Designing a minibinder for a cupin domain-containing protein

The target is a cupin domain-containing protein from Actinomycetes.

Target sequence: MAGTHKKPEELDTELTGGIKSGGEEWGEFTVRYVEVPAGTDVTPLLKGMPGDLCQCPHWGLMLKGEMWQRYADGSEMVTREGELFYWPPGHTGINHVDATFIEFSPTTDLRPVIEHMARLLE

Starting binder, the first template: SYQKLFTMTISELMDVAQEEINKNTGEVRKEYEDVYDALDEMYKAGSTDEVKKRQLTNAILGLLVSQ

Co-folded model of the target and the binder:
Amino acid sequence: MAGTHKKPEELDTELTGGIKSGGEEWGEFTVRYVEVPAGTDVTPLLKGMPGDLCQCPHWGLMLKGEMWQRYADGSEMVTREGELFYWPPGHTGINHVDATFIEFSPTTDLRPVIEHMARLLE
Amino acid sequence: SYQKLFTMTISELMDVAQEEINKNTGEVRKEYEDVYDALDEMYKAGSTDEVKKRQLTNAILGLLVSQ
């Protein structure tokens, strides 16, 4: 397969549950560009997933703003602008400011999460 | 469709909360009443606080999906 390259903002996006995001499958991974407006809480969108949390690991870069990740054990972390991140399985997110990031996720782990959110919002 | 919540006005979100208040009792009812009251406060103040509106929208979604 030939490689590809593009700027994150060139990914086609749509609005789902107030979150603007779009992605492409690049080999075994899906890359996504995500804009999350301040005040968003991802947690309701994960209801019904194992542990009511996202079990898809994410690797990425926070382009603007920051996001809080919460885990099953109640621990919390903040990913800030300019930071590389790894969000292991079993997370949810909220944000208090507008945030923009790119993330890479194994497609087979991501697809059930995306499909779950779409079904829940139907 | 829960997707519609994210395009509603404050007034429309209040209508959703009121419908749920009418259907429920106990603690669930109280949770919707708290959301309704917060929305009503915004409505009466003519608030344009999009962050707070989004927080209340997510609160309604959280309550709806937990039923």
């Amino acid at each position: 397969m030939a490689g590809t390259h593009k700027k994150p903002e060139e990914l086609d996006t749509e609005l789902t549950g107030g979150i603007k995001s779009g992605g492409e499958e690049w080999g075994e991974f899906t890359v996504r560009y995500v804009e999350v407006p301040a005040g968003t809480d991802v947690t309701p969108l994960l209801k019904g997933m194992p542990g009511d949390l996202c079990q898809c690991p994410h690797w990425g870069l926070m382009l603007k703003g920051e996001m809080w990740q919460r885990y099953a054990d109640g621990s919390e972390m903040v990913t800030r602008e300019g930071e590389l991140f790894y969000w292991p399985p079993g997370h949810t997110g909220i944000n208090h400011v507008d945030a923009t990031f790119i993330e890479f996720s194994p497609t087979t782990d991501l697809r059930p999460v995306i499909e779950h959110m779409a079904r829940l919002l139907e | 469709s829960y997707q519609k919540l994210f395009t509603m006005t404050i007034s429309e979100l209040m209508d959703v909360a009121q419908e749920e208040i009418n259907k429920n009792t106990g603690e669930v009812r109280k949770e919707y009443e708290d959301v309704y009251d917060a929305l009503d406060e915004m409505y009466k103040a003519g608030s344009t606080d999009e962050v707070k509106k989004r927080q209340l929208t997510n609160a309604i979604l959280g309550l709806l999906v937990s039923q």

Nothing here rests on measurement; every structure and every effect on binding is a prediction.

Would R54G+Q55I help or hurt the predicted interaction with the target? Hurt, and badly. In the binder's fourth helix, Arg54 lies against the target's Pro37, Gly39 and Thr40 and hydrogen-bonds to the backbone of Ala38, while Gln55 rests on Gly39. The mutant cannot be placed reliably on the target. Glycine removes arginine's reach and tends to loosen a helix, a plausible cause, but isoleucine may share the blame.

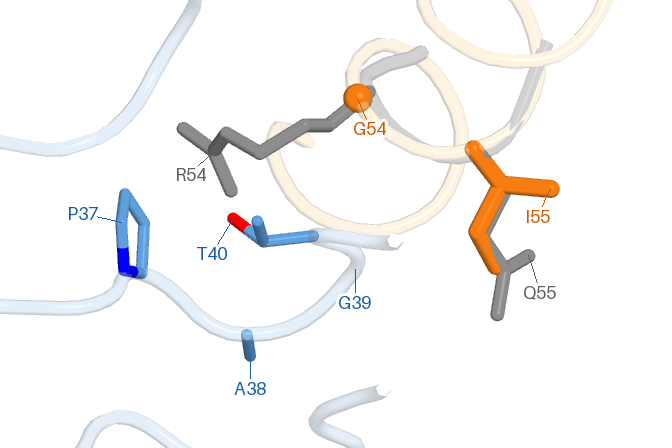
R54G+Q55I beside target Pro37, Ala38, Gly39 and Thr40, with old side chains in gray, new ones in orange and target residues in blue. In every panel, a dashed line is a polar contact in that particular model; the description keeps to bonds found in a majority of the models.

Would S1N+Y2H hurt how this binder sticks to the target? Yes, it is predicted to hurt greatly. The binder's Ser1 and the backbone of Tyr2, which begins the first helix, hydrogen-bond to the backbone of target Leu121, and Tyr2 lies against Leu120 and Leu121. No dependable binding arrangement emerges for the mutant. Histidine may cover the leucines less well, or asparagine may disturb the terminal bond.

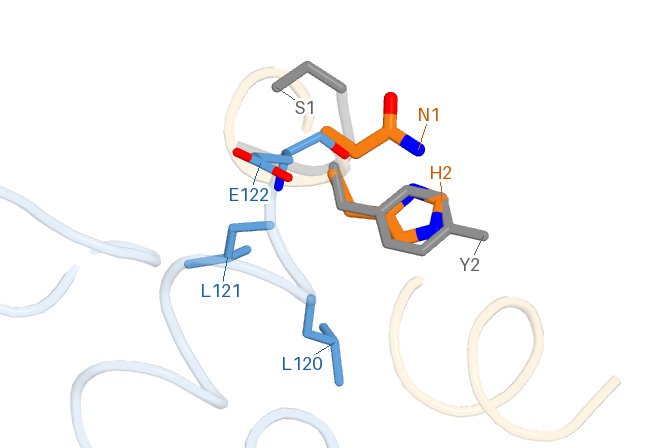
S1N+Y2H laid onto the template's pose, near target Leu120, Leu121 and Glu122.

Does F6E weaken predicted binding? Yes, severely. Phe6, in the binder's first helix, sits over the target's Gly17 and Gly18, and with glutamate the binder's position becomes uncertain. Glycines leave their backbone exposed, offering a surface that suits a flat ring. Glutamate probably fails to cover it and would be costly to bury without a partner for its charge.

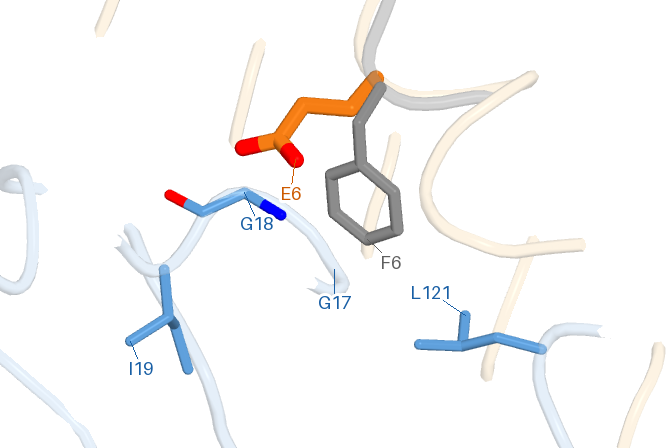
F6E laid onto the template's pose, near target Gly17, Gly18, Ile19 and Leu121.

Which better describes the Y32F mutant, a stronger predicted binder than the template or a weaker one? A stronger one, and it becomes the template. Position 32, in the binder's third helix, keeps no steady contact with the target as either residue, so contacts do not explain the gain. Dropping the hydroxyl might suit the binder's own packing.

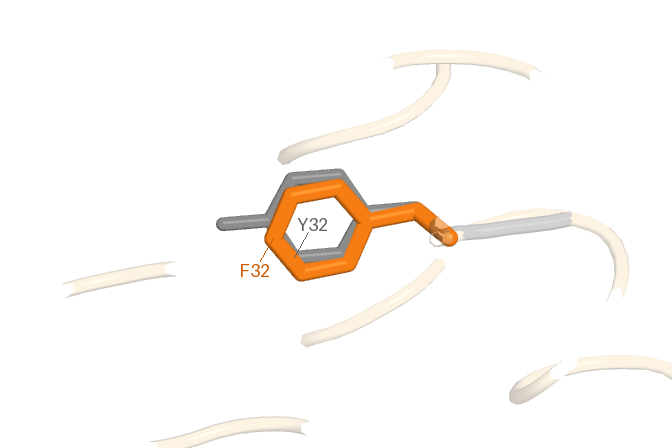
Y32F, with no target residue close enough to be drawn.

Following Q55S+N58K, how does the binder compare with the template? It is predicted to bind far worse. The binder's Gln55 rests on target Gly39, and Asn58 hydrogen-bonds to that glycine's backbone. The mutant has no trustworthy placement. Lysine might seem a good partner for the target's nearby Asp41, but nothing here supports that. Either its long charged chain or the shortening at position 55 could be responsible.

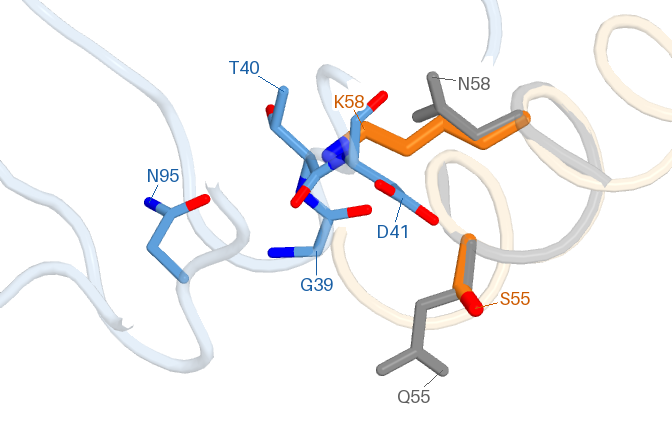
Q55S+N58K laid onto the template's pose, near target Gly39, Thr40, Asp41 and Asn95.

Is S1G+V65S expected to enhance affinity, reduce it or leave it alone? To reduce it sharply. Besides removing the side chain of the binder's Ser1, beside target Leu121, it replaces Val65, which nestles against the target's Pro44, Lys47 and Leu120 from late in the fourth helix. The mutant's location on the target is unresolved. Serine is probably too small and polar for this largely hydrophobic patch, though its effect cannot be separated from the glycine's.

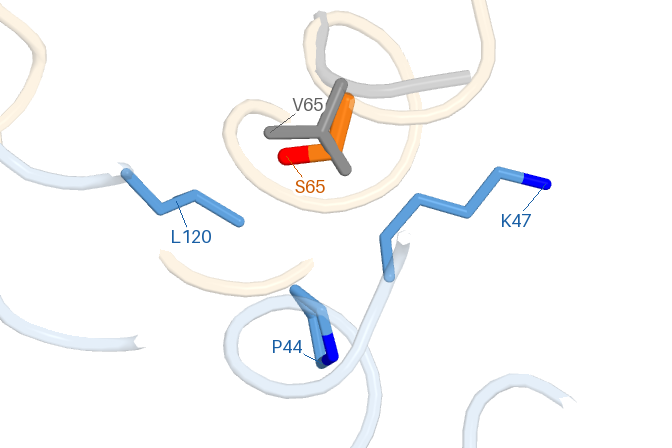
V65S laid onto the template's pose, near target Pro44, Lys47 and Leu120.

Would T9S help or hurt the modelled interaction? Help, so it joins Y32F in the template. Residue 9 lies in a binder loop, and neither threonine nor serine touches the target consistently. The change keeps a hydroxyl and removes a methyl group; the contacts give no reason for the benefit.

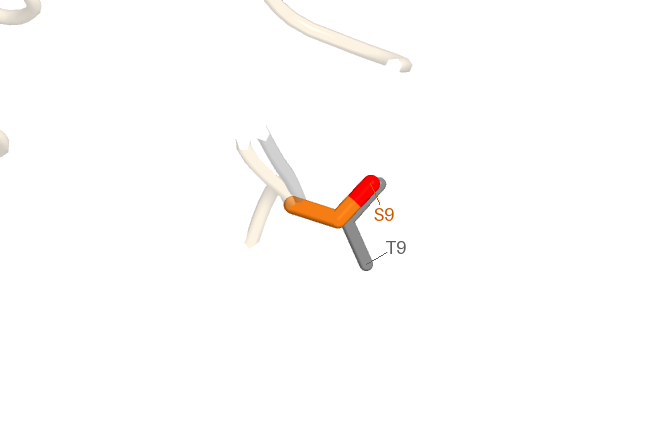
T9S, with no target residue near enough to show.

Would Y2R hurt the binder's hold on the target? Yes, it is predicted to, and the template stays. Like tyrosine, Arg2 lies against target Leu121 and bonds to it backbone to backbone, and it adds a hydrogen bond to the backbone of Leu120. The binder's Gln3 stops resting on target Gly17 and meets Thr16 and Leu121, while binder Leu61 also reaches Leu121. These contacts do not account for the decline: an extra hydrogen bond need not make a better design.

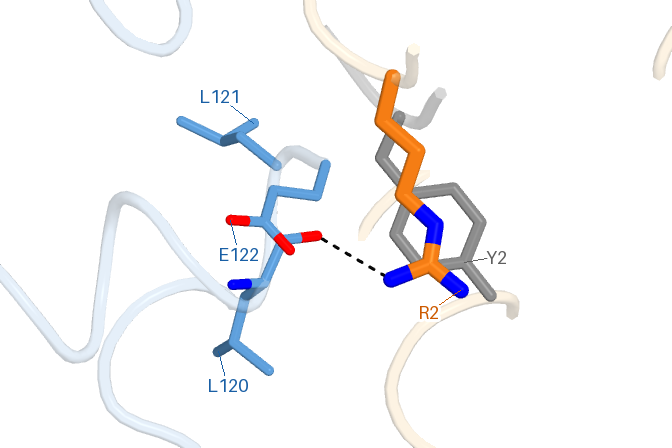
Y2R beside target Leu120, Leu121 and Glu122.

Does E50K weaken computed binding? Yes, by a wide margin. Position 50, in the binder's fourth helix, makes no lasting target contact before or after. Elsewhere, binder Gln3 stops resting on target Gly17, touches Thr16 and bonds to the backbone of Leu15, and binder Arg54 meets Thr40. Those shifts do not obviously explain the loss. Reversing the charge a turn away from Arg54 might unsettle the helix or its electrostatics.

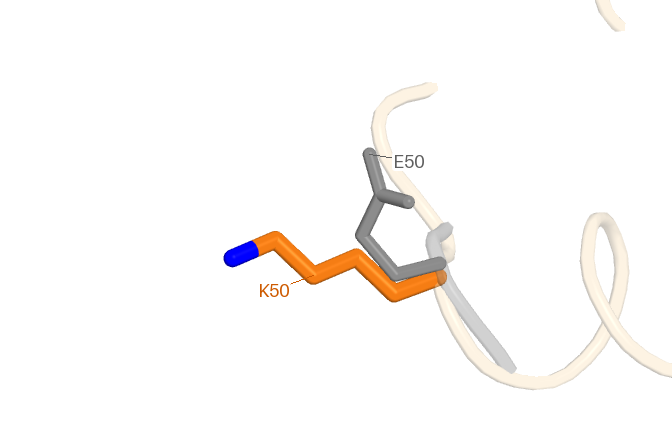
E50K, with no target residue within drawing distance.

Is the Y2D+F6Y mutant predicted to be a stronger binder than the template or a weaker one? A much weaker one. The binder's Tyr2 lies against target Leu121, and Phe6 covers Gly17 and Gly18; with both replaced, no convincing complex forms in the prediction. Aspartate puts a short, charged group beside a leucine, and tyrosine adds a hydroxyl that may find no partner. Either could do the damage.

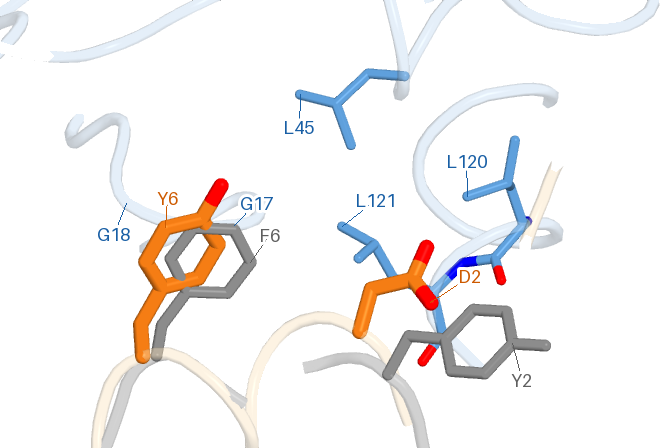
Y2D+F6Y laid onto the template's pose, near target Gly17, Gly18, Leu45, Leu120 and Leu121.

After Y2R+N58F, how does predicted binding compare with the template's? It is better, and both changes are carried forward. In the outgoing template, Asn58 only grazes the target's Gly39, Thr40, Asp41 and Pro44, whereas Phe58 settles against Thr40 and Asp41. Arg2 again adds its hydrogen bond to the backbone of target Leu120. The binder's Ser1 trades its bond to Leu121 for contact with Glu122, Gln3 leans toward Thr16 and Leu121, and Arg54 loses its bond to Ala38. Because Y2R alone does worse on the same template, N58F makes the difference, probably by filling space that asparagine leaves open. Whether Phe58 needs Arg2 is untested.

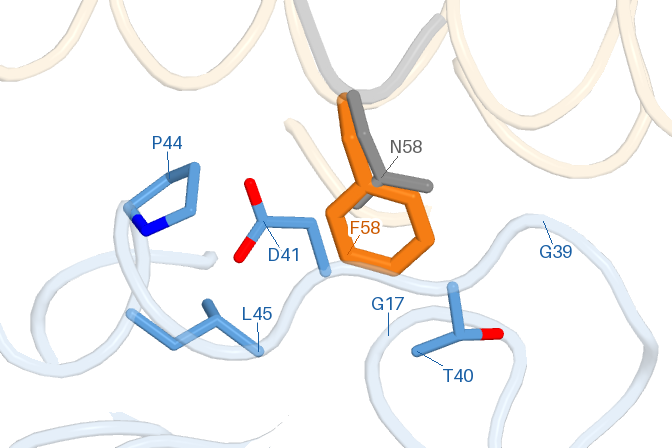
N58F among target Gly17, Gly39, Thr40, Asp41, Pro44 and Leu45.

Does R2K+Q55S count as affinity-enhancing, affinity-reducing or neutral? Affinity-reducing, by prediction. The binder's Lys2 keeps arginine's contacts with target Leu121, but hydrogen-bonds to the backbone of Glu122 instead of Leu120. Ser55 scarcely reaches target Gly39, on which glutamine rests. The shorter side chain may leave a gap, or the relocated bond may be less useful; the pair does not tell us which.

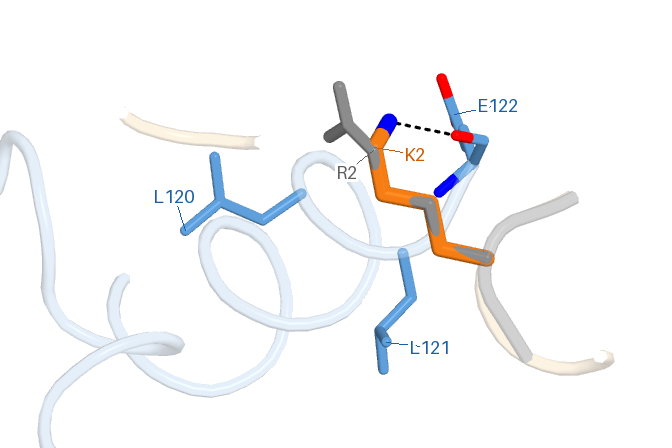
R2K beside target Leu120, Leu121 and Glu122.

Would E50K+F58N help or hurt predicted binding? Hurt, heavily, with no reliable placement for the mutant. It takes the binder's Phe58 ring away from target Thr40 and Asp41 and reverses the charge at position 50, which has no steady target contact. Earlier comparisons disfavor both Lys50 and Asn58 separately, so both probably contribute.

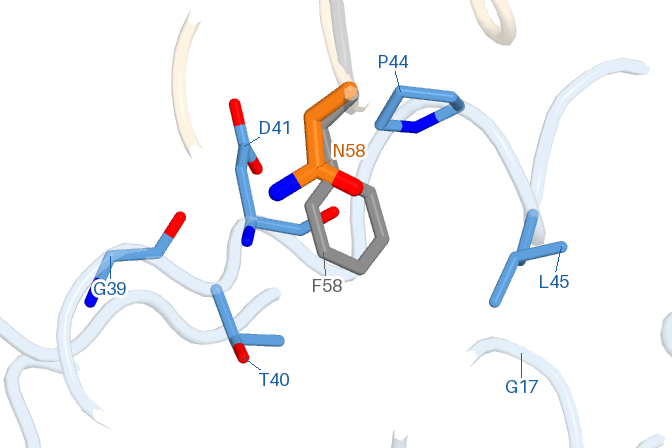
F58N laid onto the template's pose, near target Gly39, Thr40, Asp41, Pro44 and Leu45.

Would Q55E hurt how the binder sticks? No, the prediction shows no real effect, and the template keeps Gln55. Glutamate rests on target Gly39 just as glutamine does. The two have nearly the same length and shape, which suggests that fit matters more here than whether the tip is neutral or negative.

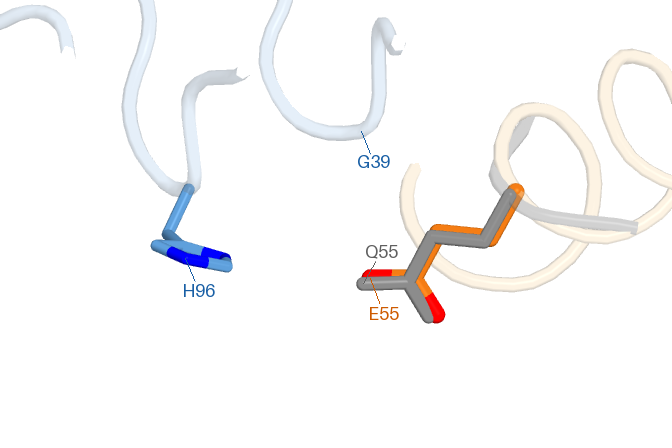
Q55E near target Gly39 and His96.

Does F58N+G62L weaken modelled binding? Yes, greatly. Further along the binder's fourth helix, Gly62 hardly meets target Pro44, and leucine there reaches both Pro44 and Lys47. But Asn58 merely brushes the loop that phenylalanine lies against, and binder Arg54 moves its hydrogen bond from the backbone of target Gly18 to that of Ala38. Leucine's new contacts apparently cannot make up for the lost ring, and its bulk may do harm of its own.

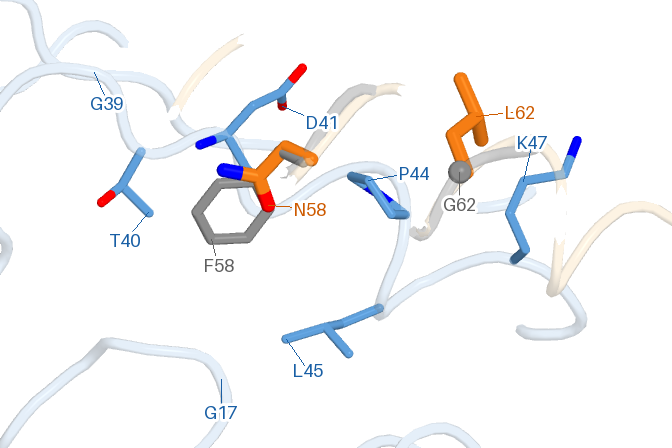
F58N+G62L near target Gly39, Thr40, Asp41, Pro44, Leu45 and Lys47.

Which better describes the Q55I mutant, a stronger predicted binder or a weaker one? A weaker one than the template. The binder's Ile55 still rests on target Gly39, so the contacts alone do not explain it. Since glutamine and glutamate do equally well, the site may prefer a longer, flexible side chain with a polar tip to a hydrophobic one branched close to the backbone.

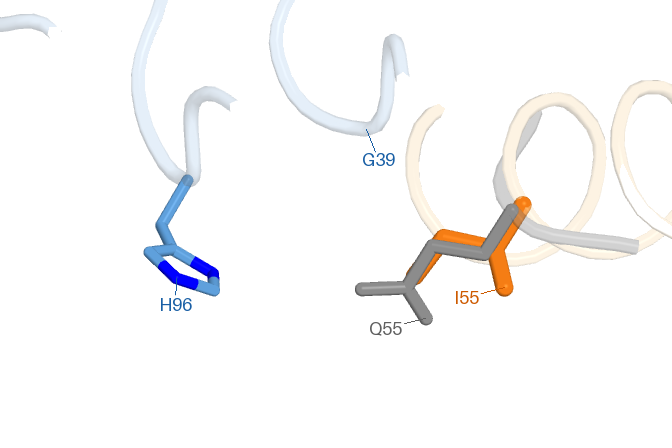
Q55I near target Gly39 and His96.

The best design overall carries Y2R+T9S+Y32F+N58F. It is predicted to bind far better than the starting binder, and its interface is modelled with confidence.

Final sequence: SRQKLFTMSISELMDVAQEEINKNTGEVRKEFEDVYDALDEMYKAGSTDEVKKRQLTFAILGLLVSQ

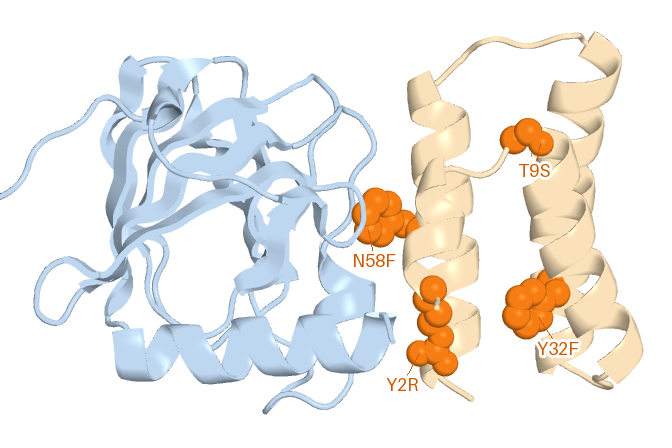
The whole final complex, with the target in pale blue, the binder in pale orange and side chains that differ from the start as orange spheres.

The predictions favor a binder that holds this target with its first and fourth helices. In the first, Phe6 lays a nonpolar ring over target Gly17 and Gly18, and Gln3 touches Thr16 and Leu121 while hydrogen-bonding to the backbone of Gly17. Position 2 bonds backbone to backbone with target Leu121 and seems to want a large side chain to lie against it. Arginine serves alongside Phe58, but on its own does worse than tyrosine.

In the fourth helix, the clearest preference is for phenylalanine over asparagine at 58, against target Thr40 and Asp41. The favored design also keeps the long Arg54 across the target's Pro37, Gly39 and Thr40, bonded to the backbone of Gly18, and glutamine at 55 over Gly39, where glutamate does as well. Hydrophobic side chains complete the surface: binder Val51 on target Ala38, Leu61 on Pro44, Leu45 and Leu121, and Val65 on Lys47 and Leu120. Away from the interface, Ser9 and Phe32 are preferred.

The predictions argue against glutamate at binder position 6, lysine at 50 and isoleucine at 55. Shrinking Arg54, Gln55 or Val65, replacing Ser1, and putting histidine, aspartate or lysine at 2, tyrosine at 6, lysine at 58 or leucine at 62 also call for caution, though each fares poorly only as part of a pair and is never tested alone.